Substitutions in an antibody Fv against flagellar protein FlhE

The target was flagellar protein FlhE from Enterobacterales: MKRLMFMGLLLTLPLAVNATGGSWSADSTGATLSHKGVSVSSRTLNPPVAIPAGAVIQDVVWRYQLLNPAPAGLAVQLCSPNRCFWLDSANGQSAALQGESAAVPLTMSLHIPGKGVVYPPVRVVSQQVIVNYR

The starting Fv, numbered sequentially along each chain, was: VH: QVQLVQSGAEVKKPGSSVKVSCKASGGTFNNLPISWVRQAPGQGLEYLGEVDMLFDYKNYNKKFKGRVTITADKSTSTAYMELSSLRSEDTAVYYCARYSENIELGAFSPAYWGQGTMVTVSS VL: DVVMTQSPLSLPVTLGQPASISCRSSQSYVDPLGDTELNWFQQRPGQSPRRLIYKVSNRASGVPDRFSGSGSGTDFTLKISRVEAEDVGVYYCMQDTEDTATFGQGTKLEIK

Structure prediction before any mutation:
Amino acid sequence: MKRLMFMGLLLTLPLAVNATGGSWSADSTGATLSHKGVSVSSRTLNPPVAIPAGAVIQDVVWRYQLLNPAPAGLAVQLCSPNRCFWLDSANGQSAALQGESAAVPLTMSLHIPGKGVVYPPVRVVSQQVIVNYR
Amino acid sequence: QVQLVQSGAEVKKPGSSVKVSCKASGGTFNNLPISWVRQAPGQGLEYLGEVDMLFDYKNYNKKFKGRVTITADKSTSTAYMELSSLRSEDTAVYYCARYSENIELGAFSPAYWGQGTMVTVSS
Amino acid sequence: DVVMTQSPLSLPVTLGQPASISCRSSQSYVDPLGDTELNWFQQRPGQSPRRLIYKVSNRASGVPDRFSGSGSGTDFTLKISRVEAEDVGVYYCMQDTEDTATFGQGTKLEIK
Repeated sequence: MKRLMFMGLLLTLPLAVNATGGSWSADSTGATLSHKGVSVSSRTLNPPVAIPAGAVIQDVVWRYQLLNPAPAGLAVQLCSPNRCFWLDSANGQSAALQGESAAVPLTMSLHIPGKGVVYPPVRVVSQQVIVNYR
Repeated sequence: QVQLVQSGAEVKKPGSSVKVSCKASGGTFNNLPISWVRQAPGQGLEYLGEVDMLFDYKNYNKKFKGRVTITADKSTSTAYMELSSLRSEDTAVYYCARYSENIELGAFSPAYWGQGTMVTVSS
Repeated sequence: DVVMTQSPLSLPVTLGQPASISCRSSQSYVDPLGDTELNWFQQRPGQSPRRLIYKVSNRASGVPDRFSGSGSGTDFTLKISRVEAEDVGVYYCMQDTEDTATFGQGTKLEIK
């Protein structure tokens, strides 16, 4: 009787949320930035498999590699369709996208404040994300 | 679709200042610069400067240094151009313009233009 | 400072005939990427400017293929292969550099 009441209450919790946490990863070449004052976005980093309906991002691990040393003022964002956050280094982890759908692609965006060209261009030769979701 | 809507026409006295607004809608506000260009009656186009909308970084035509202030307000998606110490020769239509969204092709010039704001400087 | 000089300043054209507008810069500019940011704009009567050509020869989206740009160094050309009534207006070249942008004085195209 007491165990059945406890199991009954737990069964009202969303089983899909608790039972199906996971992760996905994707990698590609990234964007090239050749001008100041504009943002350029990478191709999308897509989930490689179907993600459970209703899954939400818990945190994201990222890494990117540049062809040349980063020029002064380079600002890099990682974005879901609705939200971006600044990357403070070429690799790291953040919960800044927490609560966003885990089934959506991510992009990396590059920007250098100012006017004029960027030479040599900033070239992201590899980018990777690991999306941890619940 | 990017749209740039500017503030209404203004009549100003010499020695005063004018501030023209340019509100952007459609597309991403912060990823492309806003340029300011003017056209005196019967005359050609003249570049005033531009602003990096994401970082509020400014670049001015040296001819206008000290008289033109260009700013960005990310919270309202609005750029501003202020011209001080107005003279009669500052009578012009003032345009804002934005670069295209498709910078992959190297299209680093104004693609979308506001409707213009007539500024008349008279005694 | 770069000066952009257009020729002619007034261009009467018969409908259906070609038109050619010249733009000369006072100094050659090639950016560190190897590009020249030379643009052409059209301003129809009573309207805001419209971009036609960017990076010397690339047509902007929605611009008819009768418009073409060419040139290098200090000499650039906008061509209209067959002038239509809607092409009436003033045409401006513009060079964008690392720290400023400069327009030509404009060429007024009219139908005779």

All structures and outcomes here were computed rather than measured, so every effect on binding is a prediction.

The first candidate, D to Y at light-chain position 99, underperformed the starting design in silico by a wide margin. The aspartate had only grazed target K115, and the tyrosine variant could not be placed reliably. Losing a negative charge near that lysine, or adding bulk, may have been responsible.

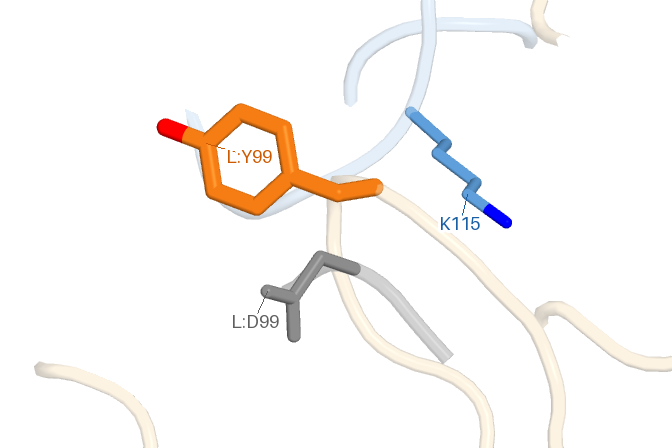
Light-chain D99 (gray) to Y (orange), with target K115 (blue). Throughout, dashed lines are the polar contacts of just the one model drawn; the discussion ignores those that don't recur across predictions.

F to T at heavy-chain position 108 was predicted to impair binding severely. The phenyl ring had rested against target H35. No dependable pose emerged for the variant, but a small polar threonine probably could not replace that broad surface.

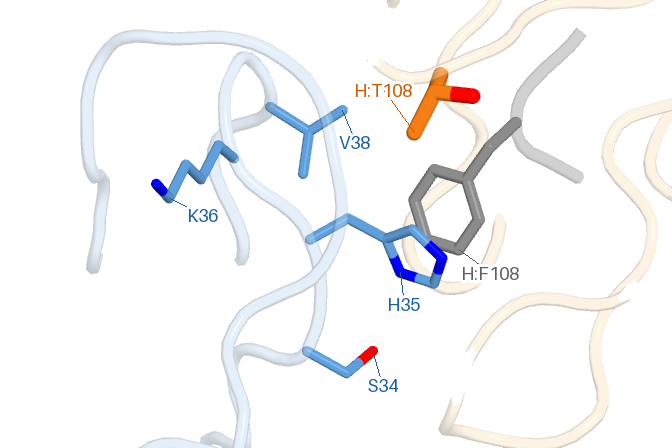
Heavy-chain F108 to T, with target S34, H35, K36 and V38.

With N to Q at heavy-chain position 59, predicted binding diminished sharply. The asparagine had lain against target K115. Glutamine carries the same amide one carbon farther out, which suggests tight spacing, although the variant's placement was too uncertain to confirm this.

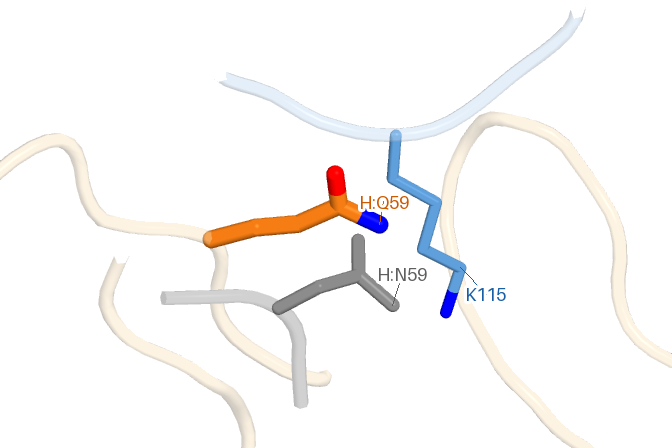
Heavy-chain N59 to Q, with target K115.

F to N at heavy-chain position 108 greatly underperformed in silico and yielded no trustworthy pose. Asparagine and threonine differ in shape but are both small and polar, so their shared defect was plausibly the missing ring beside target H35.

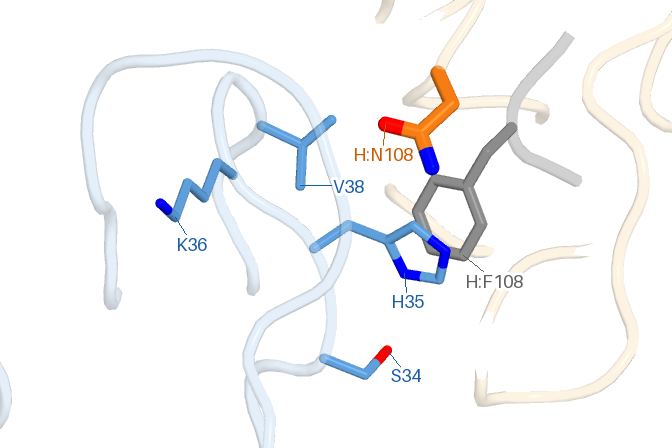
Heavy-chain F108 to N, with target S34, H35, K36 and V38.

E to Y at light-chain position 37 was predicted to diminish binding greatly. The glutamate had only brushed target H35, and the variant's pose was unresolved, so the contacts did not explain the loss. The starting design remained the baseline.

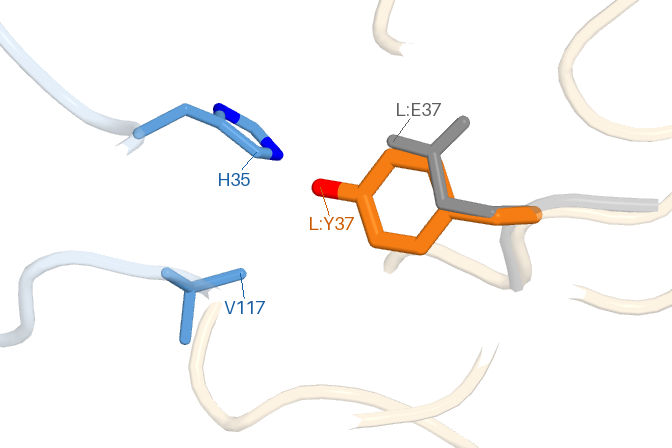
Light-chain E37 to Y, laid onto the earlier design's pose, with target H35 and V117.

L to H at heavy-chain position 32 was predicted to improve binding and entered the baseline. Both side chains leaned on target V38, so no new contact accounted for the gain. A flat, polar ring may have fitted this target loop better in that background.

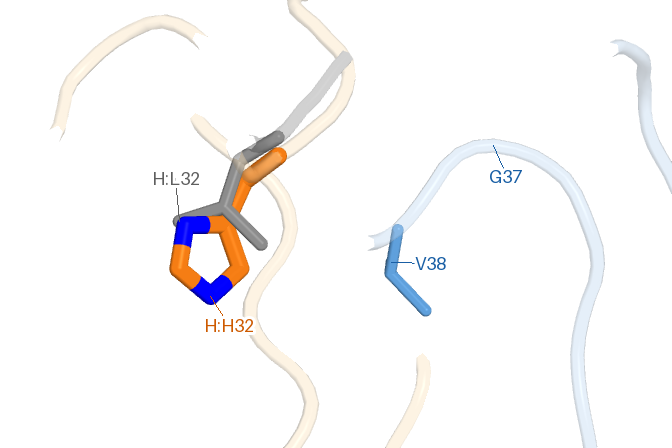
Heavy-chain L32 to H, with target G37 and V38.

E to D at heavy-chain position 50 underperformed the new baseline in silico and was dropped. Either acid lay against target K115 and formed a salt bridge with it. Aspartate is one carbon shorter, but the unchanged contacts left the loss unexplained.

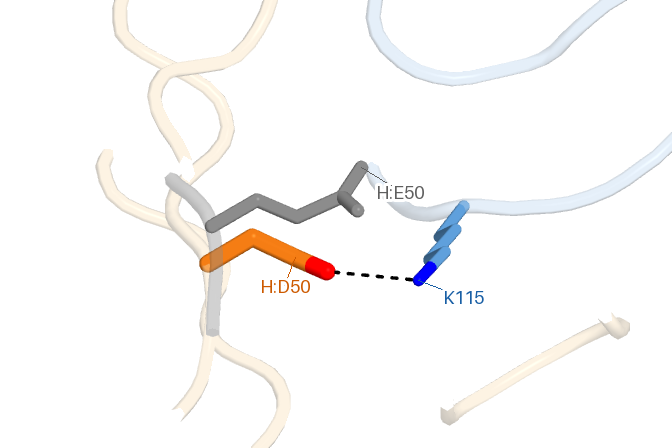
Heavy-chain E50 to D, with target K115.

The next candidate combined P to L at heavy-chain position 33 with F to L at heavy-chain position 55, and was predicted to boost binding. Position 33 exchanged contact with target G37 for target K115, whose long hydrocarbon stem suits leucine. Position 55 kept target W86, H111 and P113 but lost A75.

Nearby, a backbone hydrogen bond to target S39 moved from heavy-chain N31 to N30. Heavy-chain H32 gained hydrogen bonds to target S39 and the G37 backbone, while heavy-chain D52 lost contact with G37. Removing proline may have let the binder loop resettle, though this candidate could not separate the two substitutions. Both were carried forward.

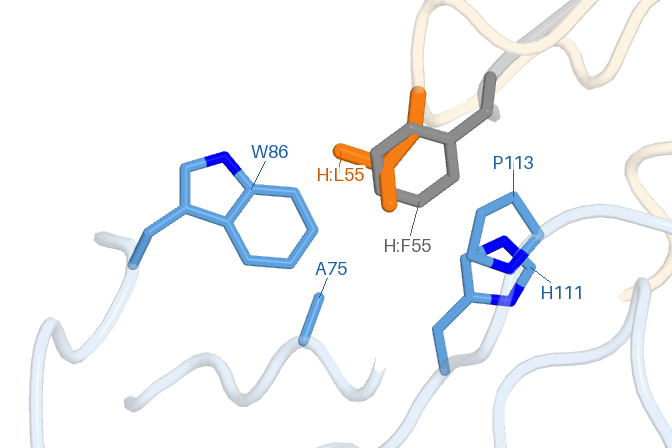
Heavy-chain F55 to L, with target A75, W86, H111 and P113.

D to E at heavy-chain position 52 left predicted binding about the same and was not kept. The longer acid still hydrogen-bonded to target H111 but no longer to the G114 backbone. Heavy-chain N30 and H32 also lost their hydrogen bonds, perhaps offset by new packing against target H111, A75 and H35.

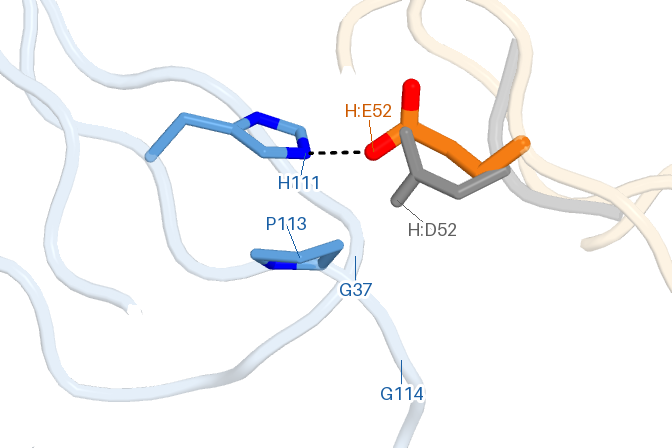
Heavy-chain D52 to E, with target G37, H111, P113 and G114.

Together, H to Y at heavy-chain position 32 and E to L at light-chain position 98 were predicted to impair binding. Tyrosine preserved histidine's packing and backbone bond, but not its hydrogen bond to target S39. Leucine gave up a salt bridge with target K36, and the backbone of light-chain T100 lost its bond to target K115. Any of these polar losses could have mattered, and the baseline stood.

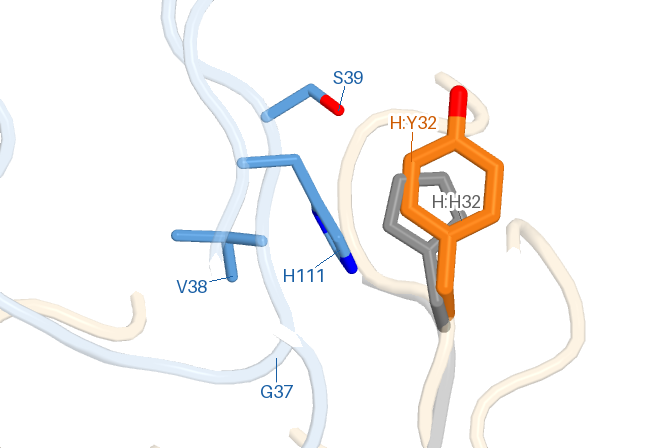
Heavy-chain H32 to Y, with target G37, V38, S39 and H111.

A candidate pairing H to A at heavy-chain position 32 with T to N at light-chain position 97 underperformed badly in silico and was discarded. Neither new residue held a lasting contact, whereas histidine had engaged target G37, V38, S39 and H111, and threonine had skimmed target K115. Hydrogen bonds from other binder residues to target S39, G114 and K115 also vanished. More direct contact was lost at position 32, but neither substitution was tested alone.

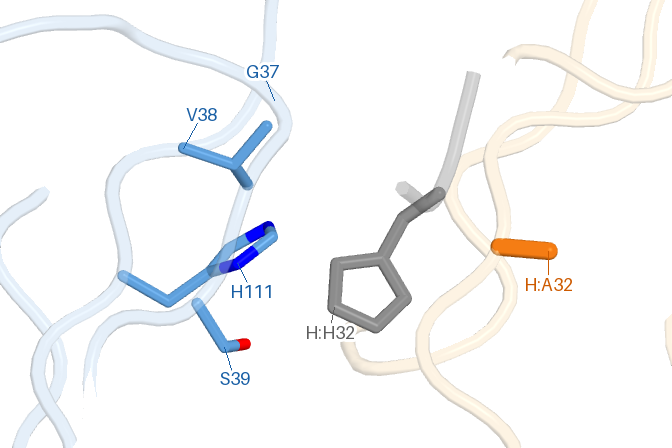
Heavy-chain H32 to A, with target G37, V38, S39 and H111.

H to L at heavy-chain position 32 plus Y to K at heavy-chain position 57 roughly matched the baseline in silico, and neither was adopted. Leucine retained the backbone bond to target G37 and contact with H111, but lost V38 and S39. Lysine touched target P113 but, unlike tyrosine, not G114. Histidine thus appeared replaceable in this combination, although opposing effects could have cancelled.

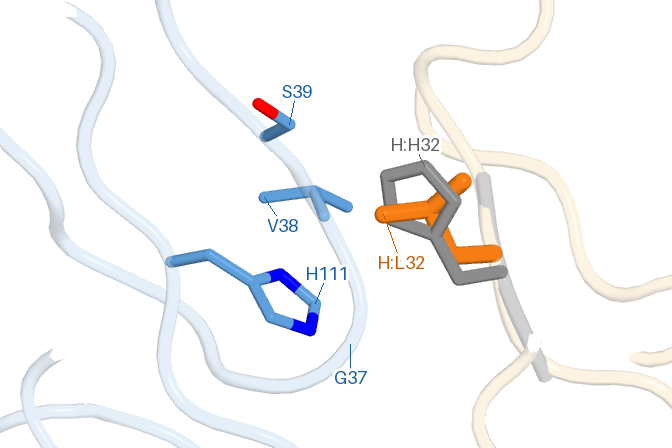
Heavy-chain H32 to L, with target G37, V38, S39 and H111.

E to D at heavy-chain position 50, tried on the current baseline, outperformed it in silico and was carried forward. Packing and the salt bridge with target K115 again persisted. The same substitution had underperformed before heavy-chain L33 and L55 arrived. Since L33 now also touched that lysine, the altered surroundings may have favored a shorter acid. A substitution's effect can depend on its background.

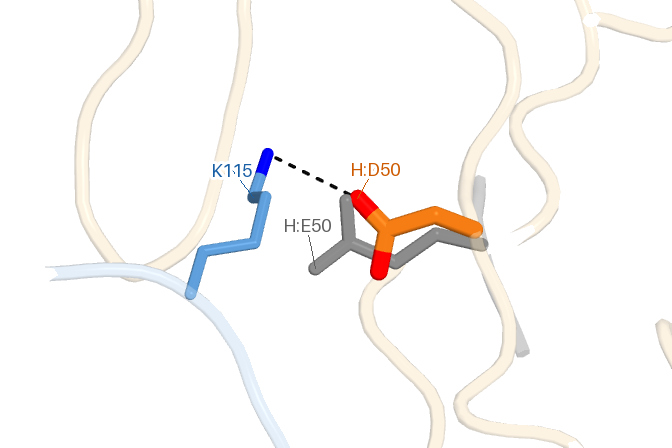
Heavy-chain E50 to D, with target K115.

N to M at heavy-chain position 31 made little difference to predicted binding and was set aside. Asparagine had rested on target V38, while methionine only skirted G37 and V38. Added contact between heavy-chain N30 and target S39 may have compensated.

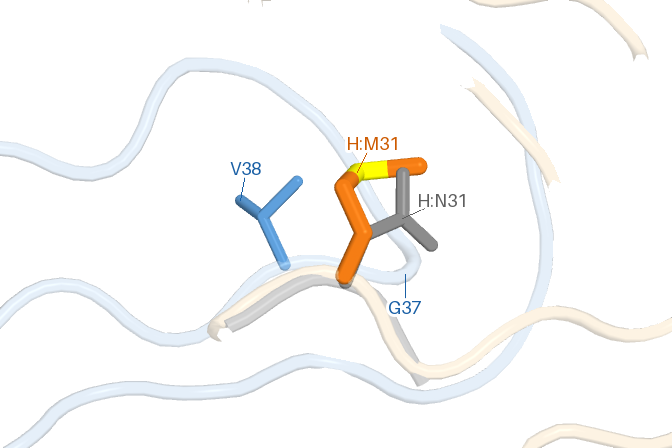
Heavy-chain N31 to M, with target G37 and V38.

D to Y at heavy-chain position 50 performed on a par with the baseline in silico, so aspartate stayed. Tyrosine lost the salt bridge but lay against target G114 and K115 and hydrogen-bonded to the lysine's backbone. These contacts apparently made up for the charge pair.

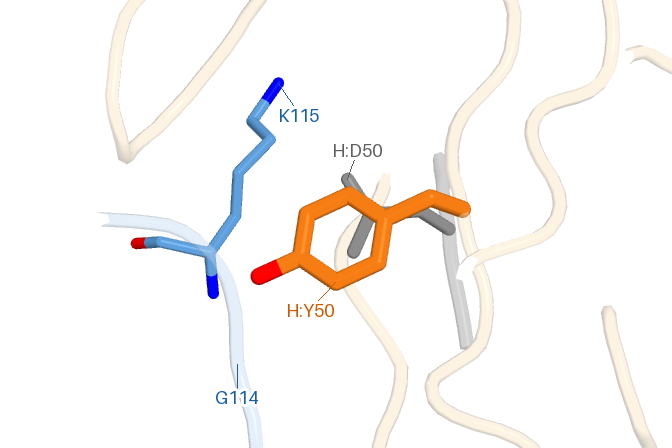
Heavy-chain D50 to Y, with target G114 and K115.

L to F at heavy-chain position 55 left predicted binding essentially unchanged, and leucine was retained. The ring regained target A75, while heavy-chain D52 and L54 lost packing against target P113 and W86, respectively. This neutral reversal suggested that the earlier paired gain owed more to heavy-chain L33.

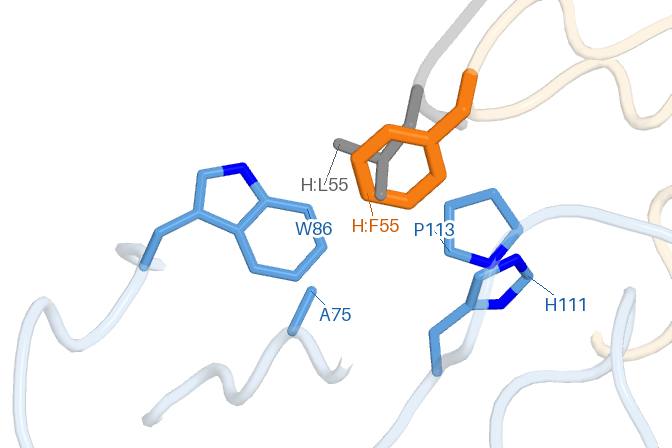
Heavy-chain L55 to F, with target A75, W86, H111 and P113.

The best design overall carried four heavy-chain substitutions: L to H at position 32, P to L at position 33, E to D at position 50 and F to L at position 55. It far outperformed the start in silico, with a confidently modeled interface.

Its sequence was: VH: QVQLVQSGAEVKKPGSSVKVSCKASGGTFNNHLISWVRQAPGQGLEYLGDVDMLLDYKNYNKKFKGRVTITADKSTSTAYMELSSLRSEDTAVYYCARYSENIELGAFSPAYWGQGTMVTVSS VL: DVVMTQSPLSLPVTLGQPASISCRSSQSYVDPLGDTELNWFQQRPGQSPRRLIYKVSNRASGVPDRFSGSGSGTDFTLKISRVEAEDVGVYYCMQDTEDTATFGQGTKLEIK

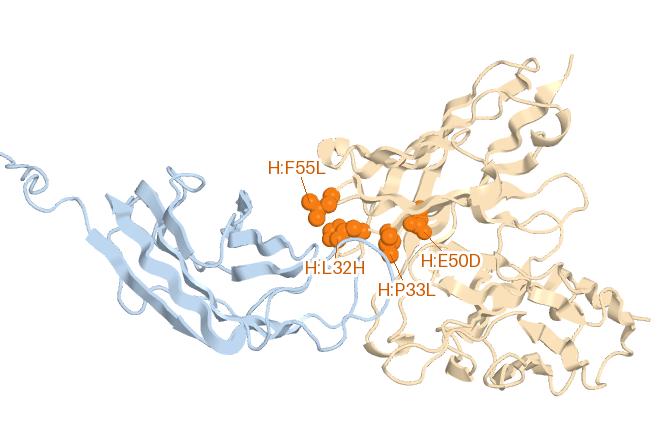
The whole final complex, with the target pale blue, the binder pale orange and the side chains that differ from the start as orange spheres.

Taken together, the predictions favored a binder that surrounded target K115 with acids at heavy-chain position 50 and light-chain position 96, packing from heavy-chain L33 and Y99, and backbone hydrogen bonds from light-chain T97 and T100. The preferred acid at position 50 depended on the background, and tyrosine served about as well as aspartate. Target W86, H111 and P113 were covered by hydrophobic heavy-chain residues at positions 54 and 55, with either leucine or phenylalanine at 55, while an acid at heavy-chain position 52 hydrogen-bonded to H111. Target G37 to S39 paired with the backbone of heavy-chain positions 30 and 32, with histidine the best-supported choice at 32. Target H35 was best met by an aromatic ring at heavy-chain position 108.

The predictions argued against small polar residues at heavy-chain position 108, glutamine at heavy-chain position 59, and tyrosine in place of the acids at light-chain positions 37 and 99. On the weaker evidence of paired substitutions, they also disfavored alanine or tyrosine at heavy-chain position 32, asparagine at light-chain position 97, and removal of the light-chain E98 charge facing target K36.